# Single replacements in a nanobody against a DNA repair methyltransferase

The target was the methylated-DNA--[protein]-cysteine S-methyltransferase of Secundilactobacillus malefermentans.

Target sequence: MQISLNQLTLPNFKLWIGVSKRGLVFVGAPNGAKDEINNFYDPATIDTTEISNLDVFKKWFVSYFAGRKSAMPPIDRTIGTDFQKRVWRTLEQVTYGTTVSYGELAEKMGQKTAARAVAHAVSHNPVMYLVPCHRVIKSDGKIGQYSAGPELKAALLKMESQGGELEWPSTTP

Starting nanobody, numbered sequentially along the chain: QVQLQESGGGLVQAGGSLRLSCAASGSIAGFNSMTWYRQAPGKQREWVATMLSSGLTVYASSVEGRFTLSRDNAKNTVYLQMNSLKPEDTAVYYCNLGRGKDNYWGQGTQVTVSS

Co-folded model of the target and the binder:
Amino acid sequence: MQISLNQLTLPNFKLWIGVSKRGLVFVGAPNGAKDEINNFYDPATIDTTEISNLDVFKKWFVSYFAGRKSAMPPIDRTIGTDFQKRVWRTLEQVTYGTTVSYGELAEKMGQKTAARAVAHAVSHNPVMYLVPCHRVIKSDGKIGQYSAGPELKAALLKMESQGGELEWPSTTP
Amino acid sequence: QVQLQESGGGLVQAGGSLRLSCAASGSIAGFNSMTWYRQAPGKQREWVATMLSSGLTVYASSVEGRFTLSRDNAKNTVYLQMNSLKPEDTAVYYCNLGRGKDNYWGQGTQVTVSS
Repeated sequence: MQISLNQLTLPNFKLWIGVSKRGLVFVGAPNGAKDEINNFYDPATIDTTEISNLDVFKKWFVSYFAGRKSAMPPIDRTIGTDFQKRVWRTLEQVTYGTTVSYGELAEKMGQKTAARAVAHAVSHNPVMYLVPCHRVIKSDGKIGQYSAGPELKAALLKMESQGGELEWPSTTP
Repeated sequence: QVQLQESGGGLVQAGGSLRLSCAASGSIAGFNSMTWYRQAPGKQREWVATMLSSGLTVYASSVEGRFTLSRDNAKNTVYLQMNSLKPEDTAVYYCNLGRGKDNYWGQGTQVTVSS
């Protein structure tokens, strides 16, 4: 698999995205490092070839971080193990502005006893925001882990609860 | 519209406790989010804790287990209970309440933790 890594400039921050011939395979943290993608893919499969349809992906992120809905861009759904793909596909059904527990997600998959394995798959999601791992929390109401850190997860949940814009980095009045 | 006033800050020795209050001039029952931030001199603002209307509470790792966010809708007040305080908790603490596209801020309350 060949991945083209490009950086999007959004109104308030920049994002690295990785795209295959099938669609999006990686989205980084706001203002994240270029090499964040190496946590998910072999560097030998990654280049900086310009993505010809970059605006298709940029439009979704601009809309999402402004609290607006837009048409889903193409996502490469062939990546990951069979179990990871099932978890991530189920995650995509968790509605904007809502949350589920790891146990509830496992139950939706018909594997109620697999909550720990589900949490592991959630934490390895390479396509943040579009595959909304930030919407999965612990059953006791605590935030749980998030690969981009708890502050970003909290900011995303706050944004979605209000239908507002993402405040990143956090600002004082 | 809604005005927020933080209180309860002050000087405390390390290991001590404080409870911060964020009193709103109107009902807080309709707010989607209630958040505390803090800012130490010369540093960027740091997120501390968020409560969503769903009841979800989330904490920064530096304060989890020591700080507790709560609310009293009858008094239109959000609280931050701070236990086991450390000198690193010294900052101005700001309350933020969010409703739809609107975010309301208080002016902050100083917390100083001496060693």

All structures and binding changes here were computed from predicted interfaces, and none was measured.

## Round 1: R99N

The first replacement was R99N in the binder's CDR3, where the arginine only grazed target Q162. With asparagine there, predicted affinity fell sharply, and the starting design remained the reference.

The variant had no reliable pose. So faint a contact did not explain the loss, though the arginine may have supported the loop's shape or supplied useful positive charge.

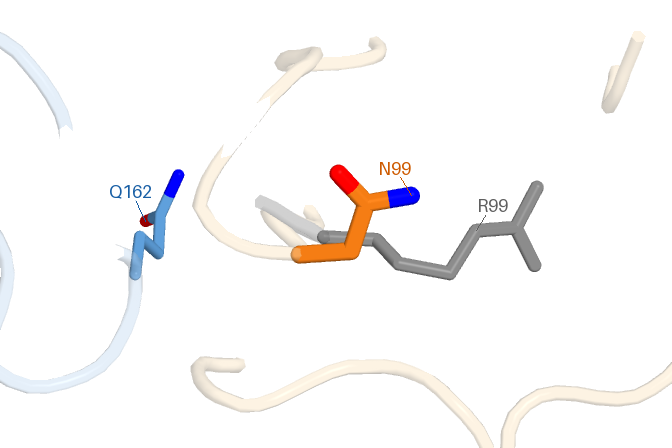
R99N laid onto the reference pose near target Q162, with the old side chain gray, the new one orange and target residues blue. Throughout, dashed lines are the polar contacts of just the one model drawn; the discussion ignores those that don't recur across predictions.

## Round 2: T35L

Binder T35, in CDR1, lay just within reach of K158 on a target helix. T35L was evaluated for its effect on binding, and the prediction was unfavorable, so it was dropped.

Leucine did pack against K158, but binder N32 lost its hydrogen bond and packing with target S161, and binder R45 stopped packing on target T171. The extra bulk probably nudged the nanobody out of place, costing more than it added.

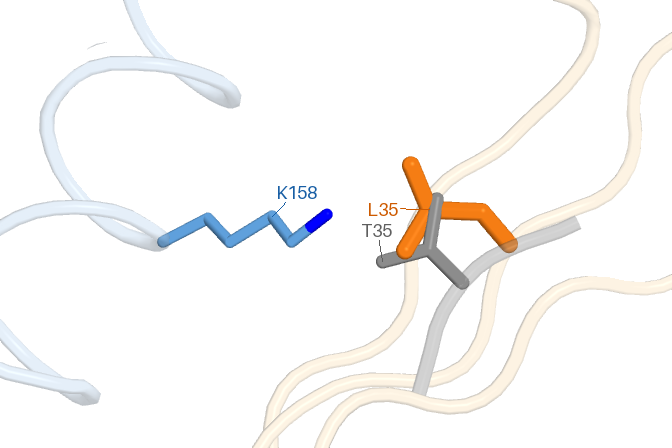
T35L beside target K158.

## Round 3: K101Q

K101Q removed a CDR3 charge that brushed target A66, G67 and the stretch from Q162 to G164. Owing to this replacement, the modelled complex weakened greatly, and the lysine stayed.

No dependable pose emerged. Acidic target E165 lay nearby, so the lysine may have provided an attraction that neutral glutamine could not.

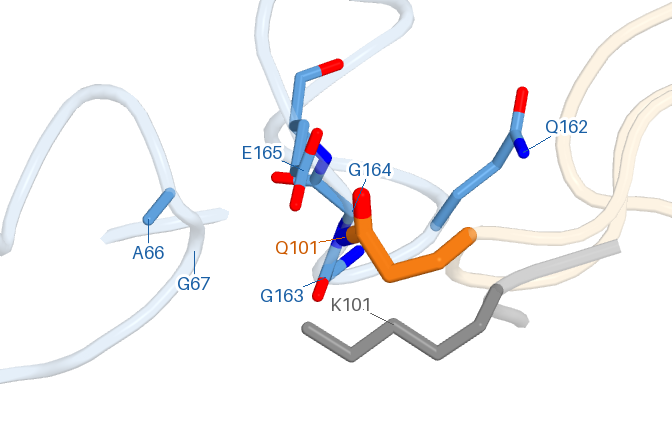
K101Q laid onto the reference pose, with target A66, G67 and Q162 through E165.

## Round 4: G98D

G98D put an acidic side chain on a CDR3 glycine that made only glancing contact with target Q162. All told, the variant was predicted to bind far more weakly and was set aside.

It could not be placed on the target with confidence. Glycine fits tight spaces and allows backbone angles that other residues resist, and either property could have mattered here.

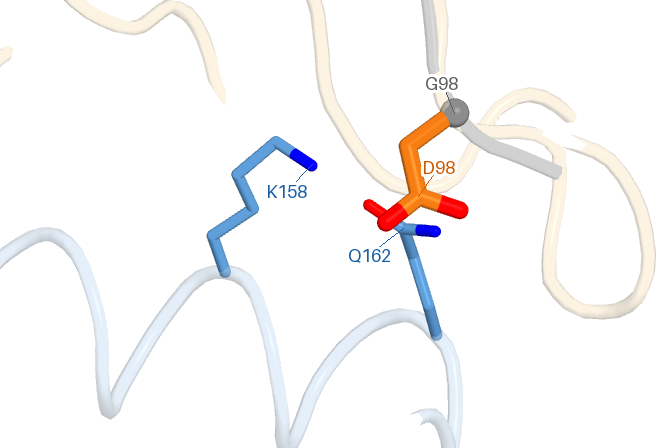
G98D laid onto the reference pose near target K158 and Q162.

## Round 5: N96Q

N96Q lengthened a CDR3 amide that hydrogen-bonded to target K158. When binding was examined, the computed result was near parity with the reference, which was retained.

Glutamine kept the bond to K158 and also reached target E167, while binder N103 gained a bond to target Q162. Either amide apparently served. The added bonds may have been offset by the cost of ordering a longer side chain and stripping away its water.

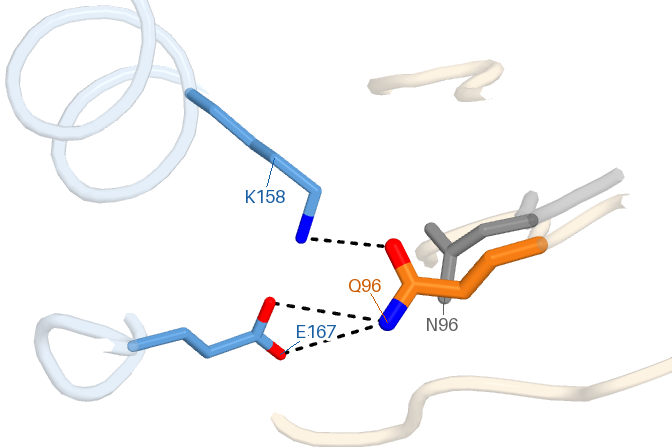
N96Q with target K158 and E167.

## Round 6: V58I

Binder V58, in CDR2, packed against target I143 and A154. V58I, applied to this binder, yielded a tighter predicted complex and became the reference.

Isoleucine held those contacts and extended to target L157. Its additional carbon probably filled more of the hydrophobic patch between the target's loop and helix, while preserving valine's branched shape.

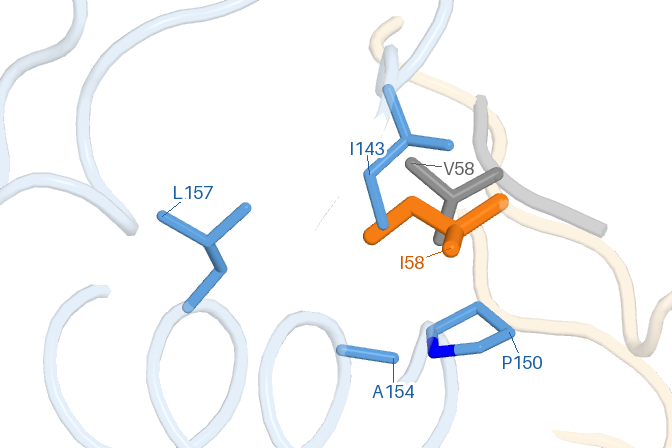
V58I among target I143, P150, A154 and L157.

## Round 7: N96D

N96D swapped the CDR3 amide bonded to target K158 for a carboxylate of similar size. With the binder carrying it, expected affinity dropped steeply, and asparagine was kept.

There was no trustworthy pose. A salt bridge to K158 might look attractive, but target E167 was also close. Unlike asparagine and glutamine, aspartate cannot donate a side-chain hydrogen bond, and it may have repelled that glutamate.

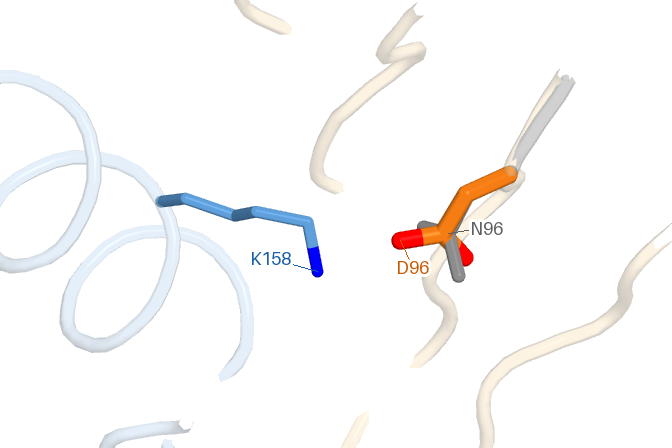
N96D laid onto the reference pose beside target K158.

## Round 8: D102K

D102K reversed the charge of a CDR3 residue that scarcely met target Q162. Its effect on binding was evaluated, and the computed verdict was favorable. The reference now carried V58I/D102K.

Lysine was just as peripheral, although binder framework residue E64 gained a salt bridge to target K142 elsewhere. Local contacts did not explain the gain. A more positive CDR3 may have suited the target loop bearing E165 and E167.

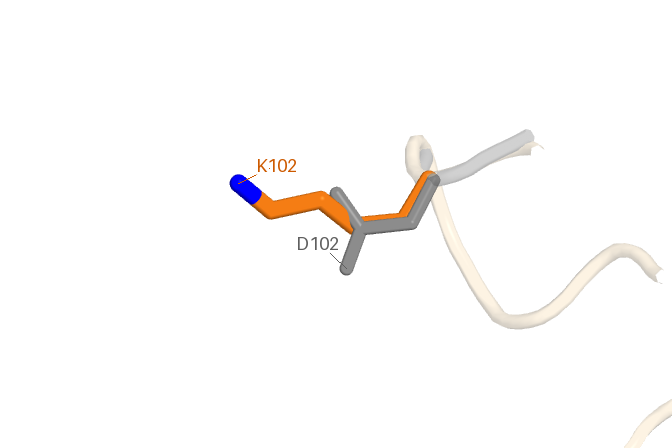
D102K, with no target residue close enough to be drawn.

## Round 9: N103Q

In the reference, CDR3 residue N103 hydrogen-bonded to target K158 and E167. Owing to N103Q, the predicted complex weakened considerably, and the replacement was discarded.

Glutamine retained those partners, and binder Y37 gained a bond to K158. However, binder S33 stopped packing on target Q162, and the salt bridge from binder E64 to target K142 disappeared. Accommodating the longer side chain probably shifted the wider interface.

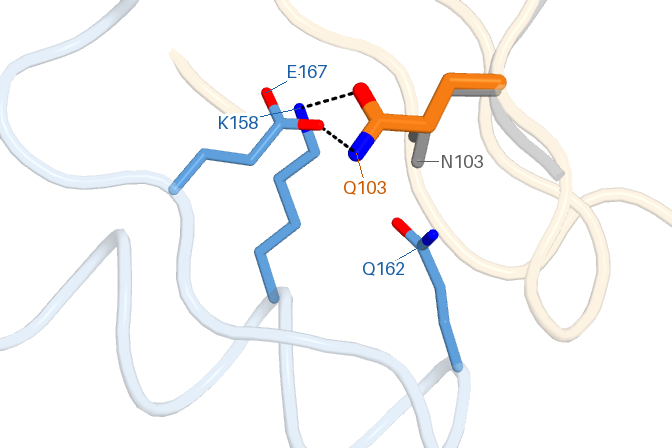
N103Q with target K158, Q162 and E167.

## Round 10: L52A

L52A trimmed a CDR2 leucine that rested on L157 and S161 of the target helix. All told, the modelled variant bound much more weakly, so leucine remained.

No convincing pose was found. Alanine was presumably too short to cover L157, leaving a gap in the hydrophobic part of the interface.

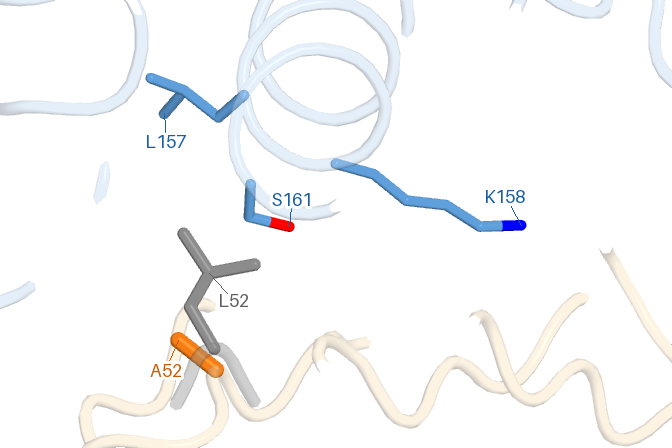
L52A near target L157, K158 and S161.

## Round 11: G98A

G98A added just a methyl group to the CDR3 glycine at the edge of target Q162. Binding was examined, and the prediction was a large loss relative to the reference, which stood.

Alanine packed on Q162, binder L56 met target K142, and binder K101 bonded to the backbone of target G163. But binder S33 lost its hydrogen bond to Q162 and its packing on both Q162 and K158. Even a methyl group seemed enough to crowd CDR1 away from the helix.

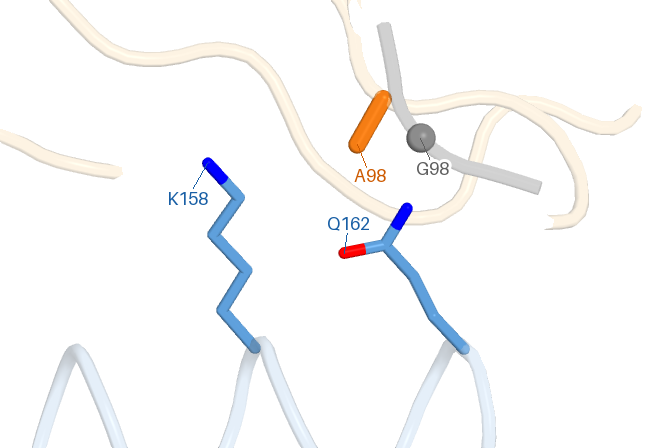
G98A beside target K158 and Q162.

## Round 12: G98V

G98V placed a branched side chain on the same glycine, which barely reached target Q162. Applied to the reference, it yielded a far looser binder in the prediction and was not kept.

The pose was unreliable. With acidic, small and branched replacements all faring poorly, the likeliest reading was that this position needed glycine's small size or backbone freedom.

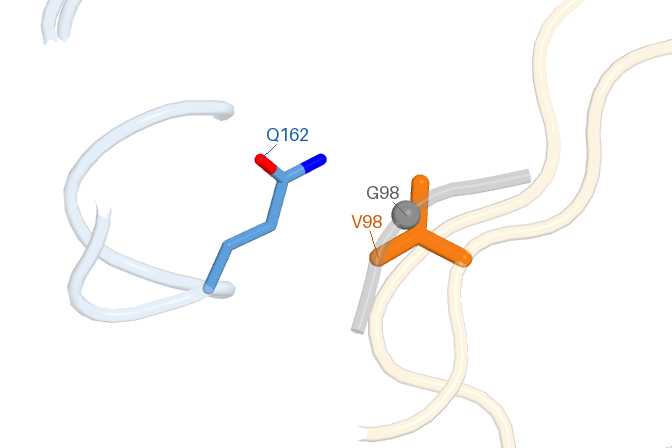
G98V near target Q162.

## Round 13: G100P

G100P altered a CDR3 residue whose backbone hydrogen-bonded to target Q162, including to its main chain. With proline in place, predicted affinity fell, and the reference was unchanged.

Proline only skimmed Q162. The backbones of binder R99 and K101 bonded to it instead, and binder Y37 reached target E167. Meanwhile, binder S33, L52 and E64 lost contacts with target Q162, S161 and K142, respectively. Proline lacks a backbone NH and restricts the chain, which probably forced a less suitable loop arrangement.

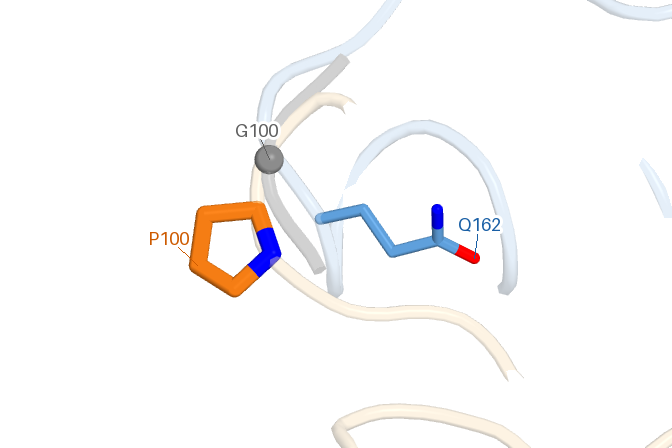
G100P beside target Q162.

## Round 14: L56R

Binder L56, in CDR2, packed on target loop residues I137 and G141. L56R was evaluated for binding, and the prediction was strongly favorable, making it the new reference.

Arginine still packed on I137, and it also hydrogen-bonded to target T99 and formed a salt bridge with target E104. Elsewhere, binder W47 gained packing on target I143, and the backbones of binder N32 and S53 bonded to target S161. N32 gave up its earlier S161 contacts, and binder S33 its packing on target K158. The position apparently bordered both greasy and polar surfaces, suiting arginine's long stem and charged tip.

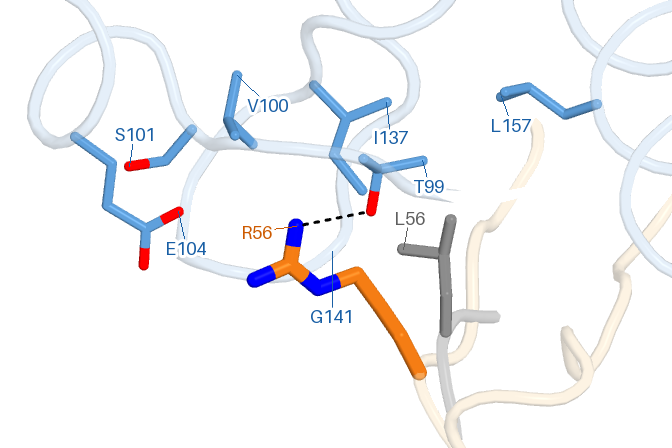
L56R with target T99, E104, I137 and their neighbors.

## Round 15: S33E

Binder S33, in CDR1, packed against target Q162 and hydrogen-bonded to it. Owing to S33E, the computed complex weakened, and serine was retained.

The nanobody adopted a different pose, in which the glutamate formed salt bridges with target K59 and R68 and a hydrogen bond with target S63, also packing on S63 and R68. A long, charged side chain probably fitted the original site poorly, and the alternative did not compensate.

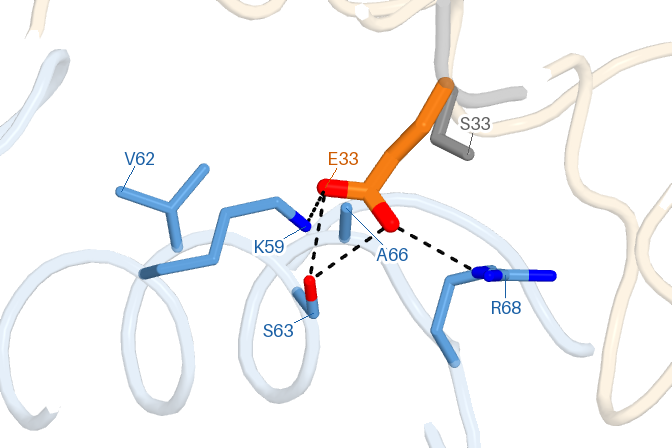
S33E with the previous binder laid onto the new pose, near target K59, S63 and R68.

## The final design

The best design overall carried L56R/V58I/D102K. It was predicted to bind far better than the starting nanobody, with a confidently modelled interface.

Final sequence: QVQLQESGGGLVQAGGSLRLSCAASGSIAGFNSMTWYRQAPGKQREWVATMLSSGRTIYASSVEGRFTLSRDNAKNTVYLQMNSLKPEDTAVYYCNLGRGKKNYWGQGTQVTVSS

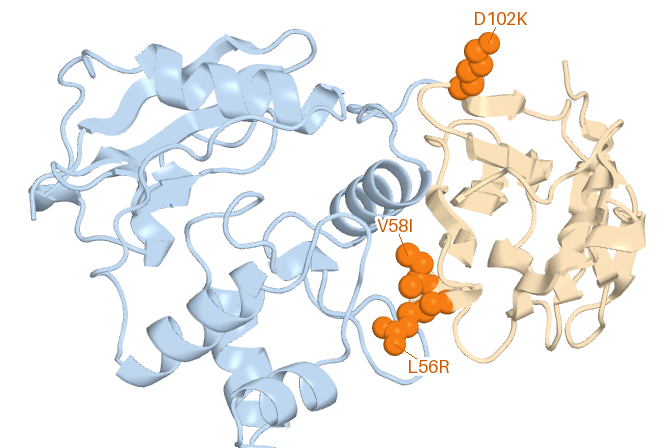
The final complex, with the target pale blue, the binder pale orange and the side chains that differ from the start as orange spheres.

## What this target wants from a binder

The predictions favored hydrophobic coverage of target I137, I143, A154 and L157, supplied by binder W47, L52 and I58. Beside that patch, arginine at binder position 56 reached target T99 and E104. Binder R45 and E64 added framework contacts with target S170 to T172 and K142, respectively, though neither was varied.

Around target K158, S161 and Q162, the predictions favored compact polar residues: binder S33, T35 and N103, with either amide at 96. They also favored glycine at 98, glycine over proline at 100, and positive residues at 99, 101 and 102, with binder K101 pairing with target E165 in the final model.

The changes to avoid were shrinking binder L52, enlarging 35, 98 or 103, and introducing acids at 33 or 96. Extra local contacts were not enough when the rest of the predicted interface had to give way for them.